A nanobody against a bacterial DUF86 domain-containing protein

The binder covers a patch of a bacterial DUF86 domain-containing protein where two helices and the loop joining them mix basic, acidic and hydrophobic side chains. All structures and effects described here come from computer prediction, not measurement.

Target sequence: MKSDREFLRHIIDEIQFVMRETRGLTFDAFMKDEKLKRACTRSLEIIGEASKNLSAGLKKRHKDVQWKKLAGMRDKIIHFYFGVNWDIVWDVIEKRLPDLKDKVEKILQEEDGLKQGIARP

Starting nanobody: QVQLVESGGGLVQAGGSLRLSCAASGSISDFLSMGWYRQAPGKQRELVAAIYSTGRIKYADSVKGRFTLSRDNAKNTVYLQMNSLKPEDTAVYYCNVLDDDDYWGQGTQVTVSS

Co-folded model of the target and the binder:
Amino acid sequence: MKSDREFLRHIIDEIQFVMRETRGLTFDAFMKDEKLKRACTRSLEIIGEASKNLSAGLKKRHKDVQWKKLAGMRDKIIHFYFGVNWDIVWDVIEKRLPDLKDKVEKILQEEDGLKQGIARP
Amino acid sequence: QVQLVESGGGLVQAGGSLRLSCAASGSISDFLSMGWYRQAPGKQRELVAAIYSTGRIKYADSVKGRFTLSRDNAKNTVYLQMNSLKPEDTAVYYCNVLDDDDYWGQGTQVTVSS
């Protein structure tokens, strides 16, 4: 059974992969790299799935993250009629992931600090 | 819950103009995309224009230079200005908002006569 910390680390690991592999790329360069497109889509799916497994308590303590949007990532990227929406994939990578990474890292630190503080009589 | 209300469709002669409006109700901050799709009889629904959360706007090739998408954040409204209309633009036009869910309007008919 995985803990909230394990799921948070999975989210961070996937974000770091995507950010590293897309650093310095343009949208046009991204669109020409079929392997990278598939890898990034998979990473976004893993991020969304891991977020579904986080406890309700953690999500309630950290409402600055849009947990519903994150959990629904796959459905937002893929439309039945249109396939993968690469403009949305790229906007998530470029504009959303850096902020999400910072927030999840802060959550991990705060959750560790809360355990230390709560253990006091 | 988001509800979408389209307006501005109608009958117009080729070469004419129409402006479609889509007003969104409820809490609609932080959209991933907002825009317009269309569906002609016997054809699949296709993208016309969309604005993404970054401010980037994408147009279908068939409407570039003729249609302009704009947004009024204060009114939660997106507009499609359609100029130089052609009979091929005849379709039901649907407003689409992607946020937590994929929201669609009921559609507004645009008919362009020759």

Residues are numbered sequentially along each chain, not by an antibody scheme. In the nanobody, positions 29 to 33 lie in CDR1, 52 to 58 in CDR2 and 98 to 102 in CDR3. Each variant mutates the working design, meaning the best so far, and is compared with it.

Binder Leu98 rests against target Lys76, so is Leu98Lys a good or bad idea for binding? A bad one: predicted binding drops, and no reliable pose emerges. A positive charge beside the target's lysine may be unwelcome in this setting.

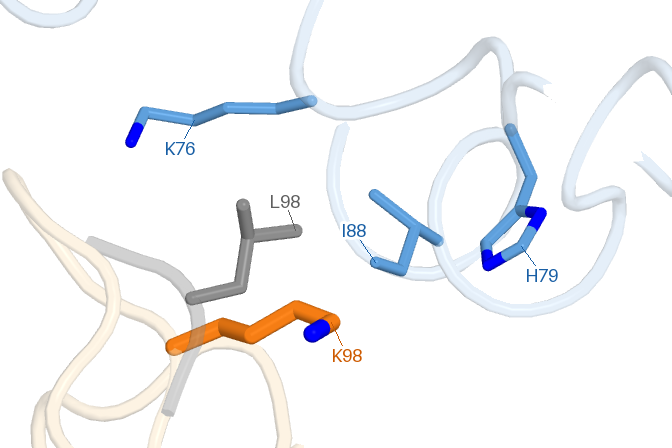
Leu98Lys near target Lys76, His79 and Ile88, with the old side chain gray, the new one orange and target residues blue. In every panel, a dashed line is a polar contact in that particular model; the description keeps to bonds found in a majority of the models.

Might Phe31Gln + Tyr52Thr + Asp100Asn be expected to bind more poorly? Phe31 grazes target Arg96, Tyr52 lies against Asp87 and Ile88, and Asp100 against Lys68 and Lys69. Yes, poorer binding is expected, with no dependable pose. Losing aromatic surface or an acid near lysines could each contribute.

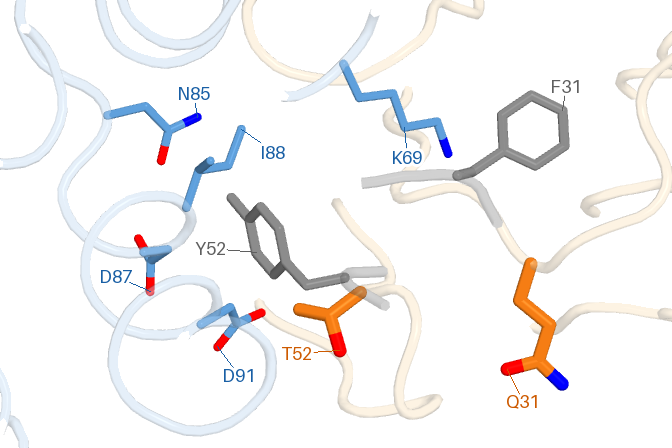
Tyr52Thr and Phe31Gln, overlaid on the earlier pose, with target Lys69, Asp87 and Ile88.

Is Asp30Gln + Phe31Glu + Leu32Glu predicted to make a weaker binder? Asp30 hydrogen-bonds to target Gln66 and forms salt bridges with Lys69 and Arg96, while Phe31 brushes Arg96 and Leu32 meets Lys76. Yes, it is predicted to be weaker, and its placement is uncertain. New acids nearby apparently cannot make up for the lost aspartate and hydrophobic side chains.

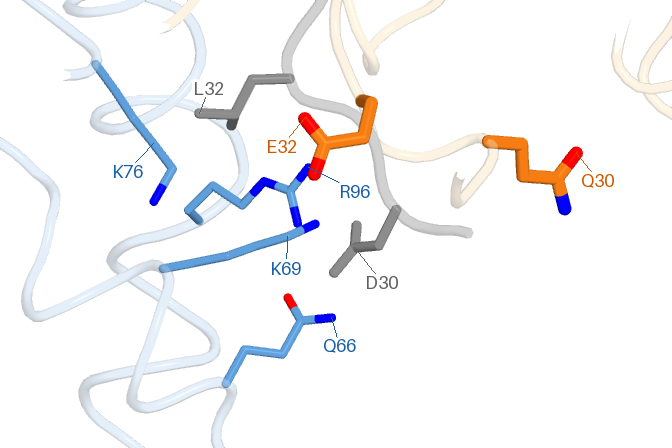
Asp30Gln and Leu32Glu, overlaid on the earlier pose, with target Gln66, Lys69, Lys76 and Arg96.

How does predicted affinity change with Asp30Arg + Leu98Phe + Asp100Ser? Asp30 pairs with target Lys69 and Arg96, Leu98 touches Lys76, and Asp100 touches Lys68 and Lys69. Predicted affinity falls, and the complex cannot be modelled with confidence. Reversing a charge between two basic residues is a plausible cause, though it is not tested alone.

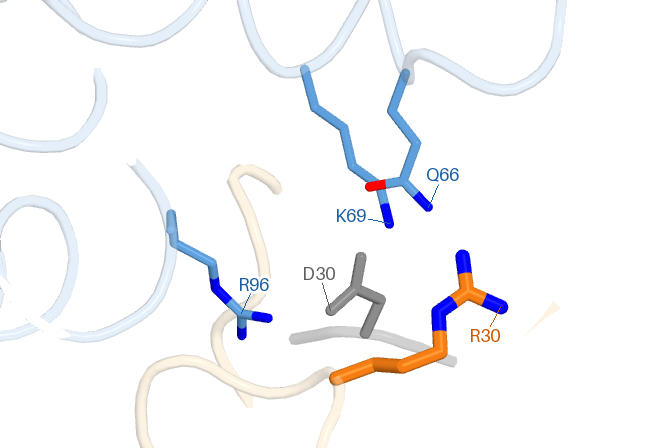
Asp30Arg with target Gln66, Lys69 and Arg96.

Which is predicted to bind more strongly, Leu32Met + Ser33Leu + Arg56Val or the working design? Leu32 contacts target Lys76, Ser33 just reaches Ile88, and Arg56 forms salt bridges with Asp87 and Asp91. The working design is predicted to be stronger; the variant finds no convincing pose. Valine cannot pair with acids, and leucine may crowd position 33.

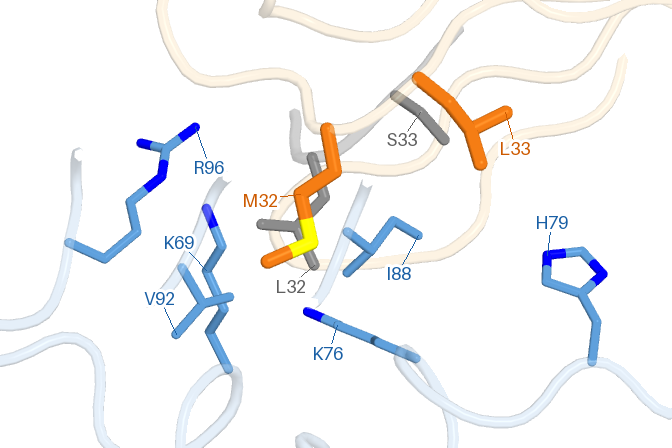
Leu32Met and Ser33Leu with target Lys76, Ile88 and Arg96.

What does Tyr52Leu do to recognition, given that Tyr52 leans on target Asp87 and Ile88? Predicted recognition improves greatly, and this becomes the working design. Leu52 lies against target Asp87 and Asp91. Elsewhere, binder Leu32 reaches Arg96, Ser33 settles on Ile88, and Arg56 trades its salt bridge to Asp87 for one to Glu94, while Asp99 loses a backbone hydrogen bond to Lys76. The smaller side chain probably lets the loops seat better against the helix.

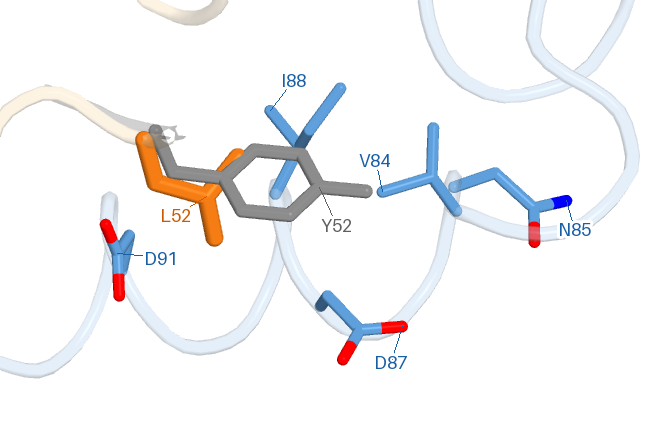
Tyr52Leu with target Asp87, Ile88 and Asp91.

With Leu52 in place and Leu98 still on target Lys76, is Leu98Lys a good or bad idea? A bad idea; predicted binding drops sharply. Lys98 hydrogen-bonds to the backbone of target Phe80 and lies against Tyr81 and Val84. However, the binder loses the contacts of Leu32 with Arg96 and Ser33 with Ile88, and the salt bridge from Asp101 to Lys76. Here, gripping the target's loop seems to come at the expense of its helices.

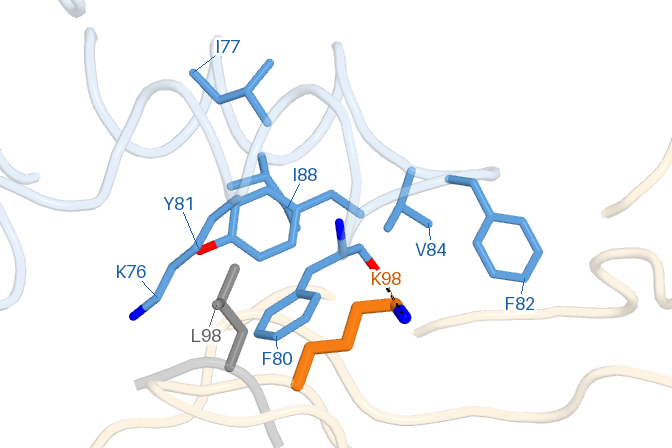
Leu98Lys with target Lys76, Phe80, Tyr81 and Val84.

Is Leu32His + Arg56Asp + Asp101Asn expected to bind more poorly? Leu32 nestles among target Lys69, Met73 and Arg96; Arg56 pairs with Asp91 and Glu94, and Asp101 with Lys76. Yes, far poorer binding is expected, without a trustworthy pose. The mutations remove partners for these charges and make a hydrophobic contact more polar, and any of them could matter.

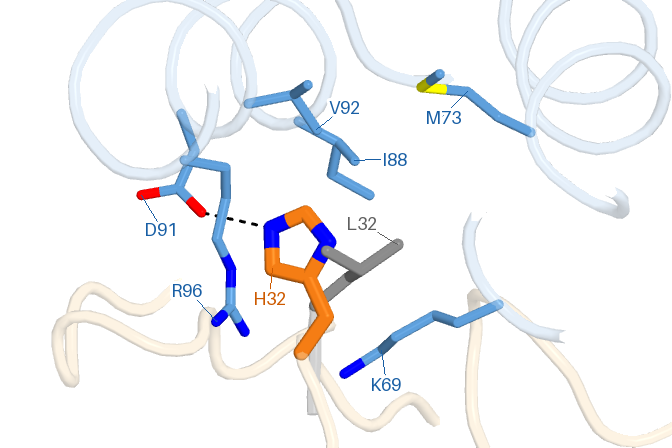
Leu32His with target Lys69, Met73 and Arg96.

Does Arg56Asp alone, replacing the arginine paired with target Asp91 and Glu94, weaken predicted binding? Yes, the variant is predicted to be much weaker, with no settled pose. An acid facing acids probably turns attraction into repulsion, which could be enough to explain the previous variant too.

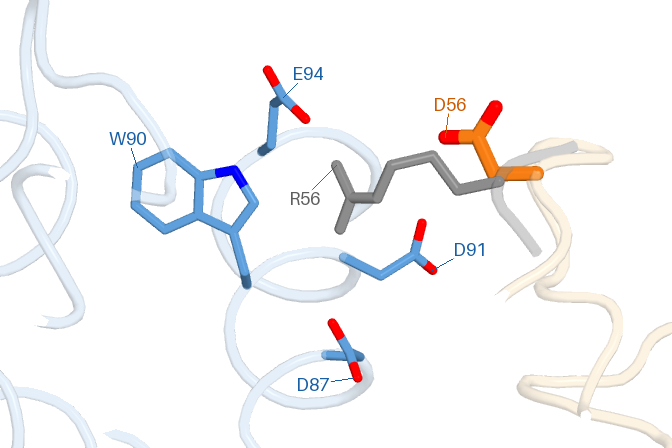
Arg56Asp with target Asp87, Asp91 and Glu94.

What happens to predicted affinity with Asp30Leu + Phe31Leu + Asp100Phe? Asp30 has a salt bridge to target Arg96, Phe31 a backbone hydrogen bond to it, and Asp100 skims Lys68, Lys69 and Lys76. Predicted affinity falls steeply, leaving the pose unresolved. Replacing acids with hydrophobic groups likely suits this basic patch poorly.

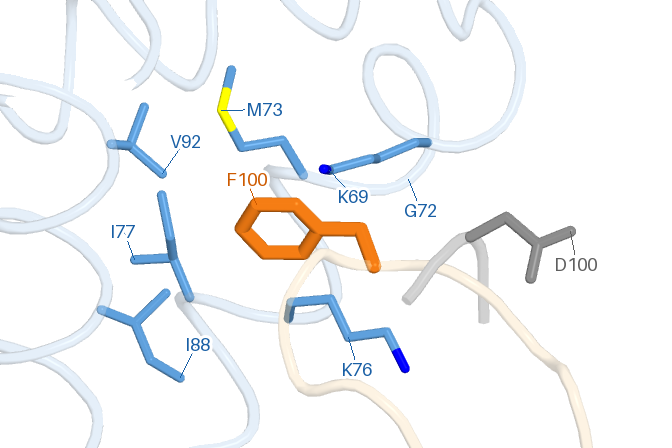
Asp100Phe with target Lys69, Met73 and Lys76.

How does Ser29Met + Ser33Val + Leu98Asn rank against the working design? Ser29 hardly meets target Gln66, Ser33 sits on Ile88, and Leu98 on Lys76. The working design is predicted to bind far more strongly, and the variant cannot be placed reliably. Valine may be too bulky at 33, or asparagine too short and polar at 98.

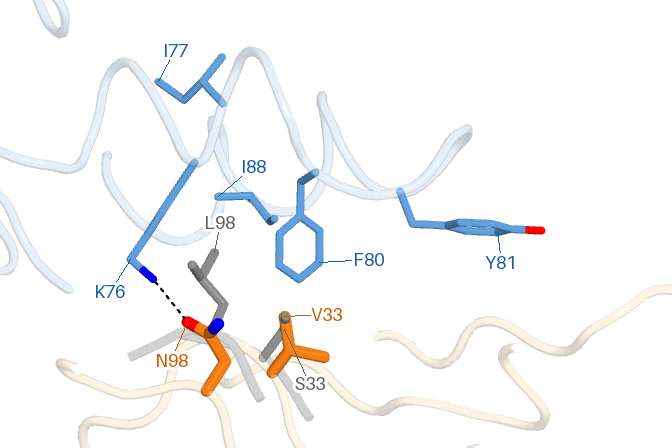
Leu98Asn and Ser33Val with target Lys76, Phe80 and Ile88.

How does Leu52Tyr + Leu98Lys + Asp101Gly affect recognition? Leu52 touches target Asp87 and Asp91, Leu98 touches Lys76, and Asp101 forms a salt bridge with that lysine. Predicted recognition suffers badly, with no credible pose. Undoing the helpful Leu52 while adding a lysine that hurts on its own may account for it, so little is learned about the glycine.

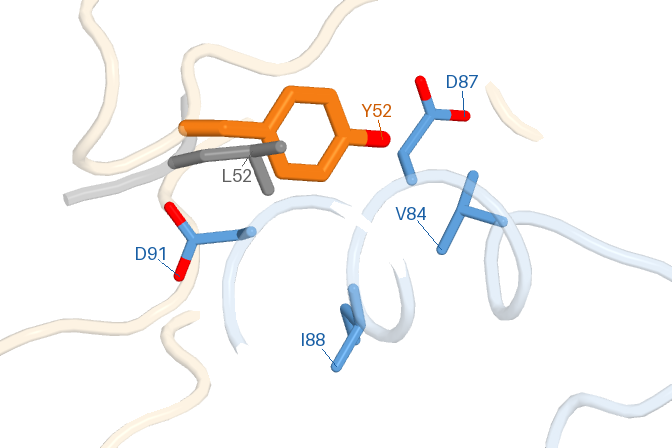
Leu52Tyr with target Val84, Asp87, Ile88 and Asp91.

Is Leu32Phe + Asp101Gly + Asp102Glu a good or bad idea? Leu32 contacts target Lys69, Met73 and Arg96, Asp101 pairs with Lys76, and Asp102 only brushes it. A good idea: predicted affinity rises, and all three mutations carry forward. Phe32 keeps the leucine's partners and adds target Ile77, Ile88 and Val92, Gly101 gives up the salt bridge, and Glu102 meets Phe80. Better filling of a hydrophobic hollow is a likely reason, although the ring is never tested alone.

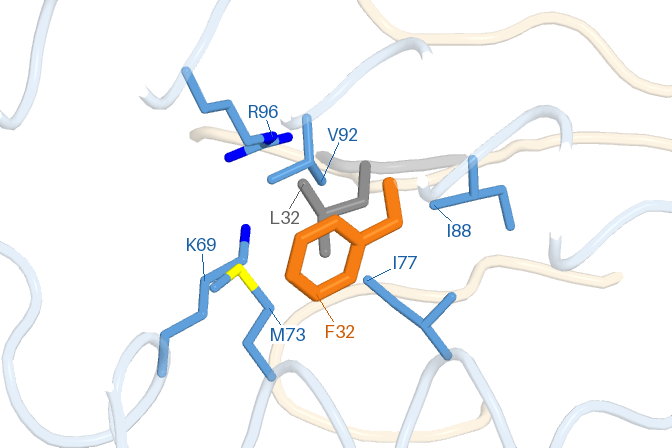
Leu32Phe with target Met73, Ile77, Ile88 and Val92.

Might Leu52Arg + Thr54Tyr + Arg56Leu be expected to bind more poorly? Leu52 lies on target Asp87, Ile88 and Asp91; Thr54 hydrogen-bonds to Asp91 and touches Lys95; Arg56 pairs with Glu94. Yes, much poorer binding is expected, and no clear pose appears. Larger residues at 52 and 54 may crowd the helix, while leucine at 56 forfeits the charge pair.

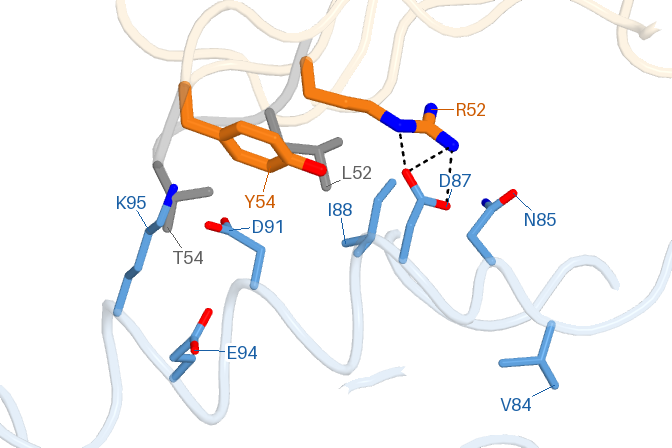
Leu52Arg and Thr54Tyr with target Asp87, Ile88, Asp91 and Lys95.

Would Ser29Gly + Ser53Lys + Asp100Ile be expected to give a weaker binder? Ser29 grazes target Gln66, Ser53 hydrogen-bonds to Asp91 and Lys95, and Asp100 lightly touches Lys69 and Lys76. Yes, a much weaker one is predicted, with its position in doubt. A long, positive side chain at 53 may fit badly so near target Lys95 and Arg96, and the lost acid could add to the cost.

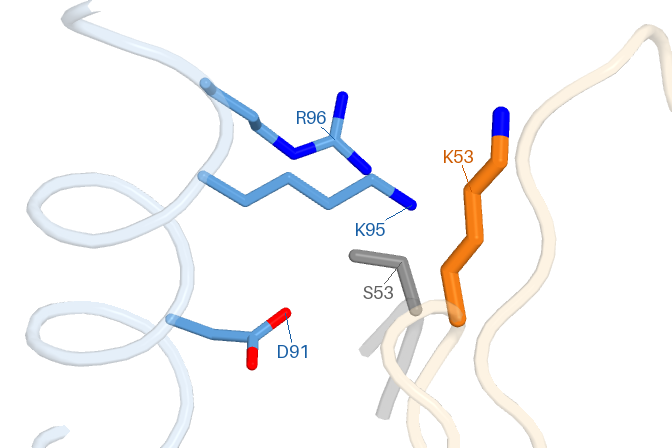
Ser53Lys, overlaid on the earlier pose, with target Asp91, Lys95 and Arg96.

Where does Arg56Phe + Leu98Phe + Gly101Asn take predicted affinity? Arg56 pairs with target Glu94, Leu98 now rests on Phe80, and Gly101 just reaches Lys76. Predicted affinity falls a long way, and no firm pose results. The lost salt bridge and added bulk are both possible causes.

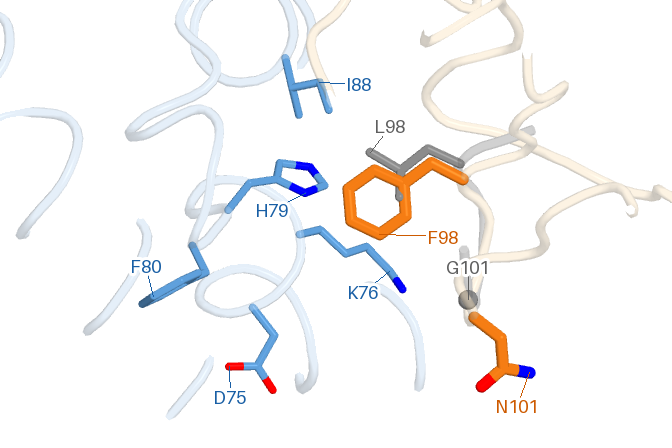
Leu98Phe and Gly101Asn with target Lys76, His79 and Phe80.

Which has the higher predicted affinity, Phe31Val + Ser33Ala + Leu98Lys or the working design? Phe31 makes a backbone hydrogen bond to target Arg96, Ser33 sits on Ile88, and Leu98 on Phe80. The variant is predicted to be stronger and becomes the working design. Val31 only skims target Lys69 and Arg96, Ala33 stays on Ile88, and Lys98 lies along Phe80 and Val84. Binder Phe32 exchanges Ile77 for Phe80, and framework Tyr37 gains a hydrogen bond to the backbone of Tyr81. Lysine's earlier cost may depend on its neighbours, with Phe32 and Ala33 now holding the helix, or the other two mutations may simply outweigh it.

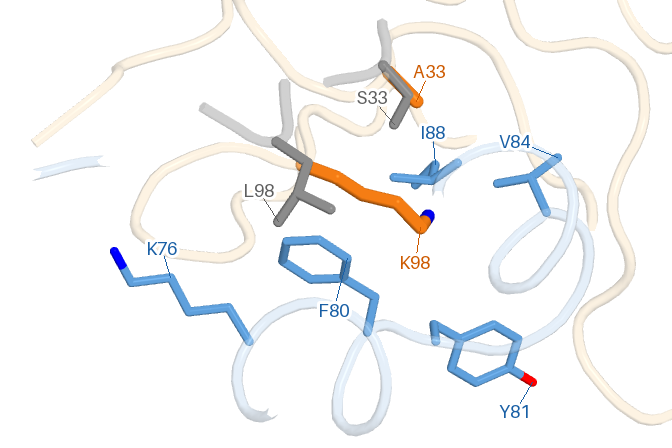
Leu98Lys and Ser33Ala with target Phe80, Val84 and Ile88.

What is the effect of Ser53Thr + Asp99Glu + Asp100Tyr on recognition? Ser53 hydrogen-bonds to target Asp91 and Arg96, while Asp99 pairs with Lys69 and Asp100 with Lys76. Predicted recognition suffers. Thr53 keeps only the bond to Arg96, Glu99 merely brushes Phe80, and Tyr100 lies across Lys68, Lys69 and Lys76, hydrogen-bonding to the backbone of Lys69. These contacts apparently do not repay the lost salt bridges, and even a slightly longer acid misses its partner here.

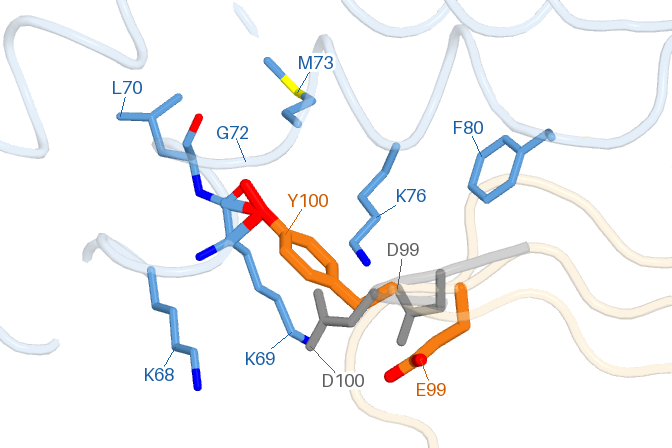
Asp100Tyr and Asp99Glu with target Lys68, Lys69, Lys76 and Phe80.

Is Leu52Tyr + Thr54Ser + Lys58Asn good or bad for binding? Leu52 contacts target Asp87, Ile88 and Asp91; Thr54 engages Asp91 and Lys95; Lys58 pairs with Asp87, touches Val84 and hydrogen-bonds to the backbone of Gly83. Bad; predicted binding drops heavily. Tyr52 and Asn58 both hydrogen-bond to Asp87, and Ser54 still bonds to Asp91. But the salt bridge at 58 goes, as do that position's loop contacts and those of binder Phe32 with Phe80 and Tyr37 with Tyr81. The binder seems to loosen its hold on the target's loop, though no single mutation can be blamed.

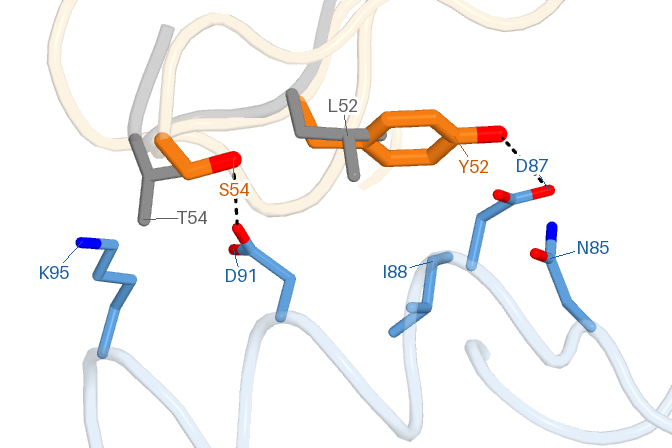
Leu52Tyr and Thr54Ser with target Asp87, Ile88, Asp91 and Lys95.

The best design overall carries Phe31Val + Leu32Phe + Ser33Ala + Tyr52Leu + Leu98Lys + Asp101Gly + Asp102Glu. It is predicted to bind far better than the starting nanobody, with a confidently modelled interface.

Final nanobody: QVQLVESGGGLVQAGGSLRLSCAASGSISDVFAMGWYRQAPGKQRELVAAILSTGRIKYADSVKGRFTLSRDNAKNTVYLQMNSLKPEDTAVYYCNVKDDGEYWGQGTQVTVSS

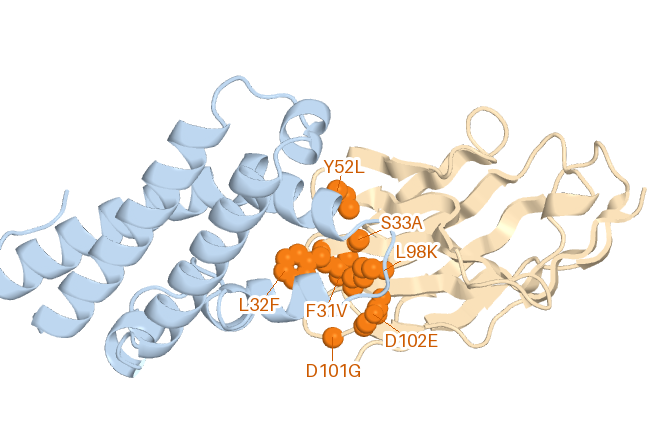
The whole final complex, with the target pale blue, the binder pale orange and side chains that differ from the start as orange spheres.

So what does this target want from a binder? The predictions favor a hydrophobic centre: phenylalanine at binder position 32 against target Met73, Phe80, Ile88 and Val92, a small residue at 33, and leucine rather than tyrosine at 52, the only gain traced to a single mutation. Around it they favor matched charges, with aspartates at 30, 99 and 100 facing target Lys69, Arg96 and Lys76, and Arg56 and Lys58 by the acidic stretch around Asp87. Small hydroxyl side chains at 53 and 54 suit target Asp91. Binder Tyr37, Arg45, Leu47, Glu102 and Trp104 cover the target's loop from Phe80 to Val84, joined by Lys98, which appears acceptable only in the right surroundings.

The predictions argue most directly against an acid at 56 and tyrosine at 52. Less certainly, because these mutations come in groups, they discourage added bulk at 33, 53 or 54 and replacing the aspartates that face the basic patch.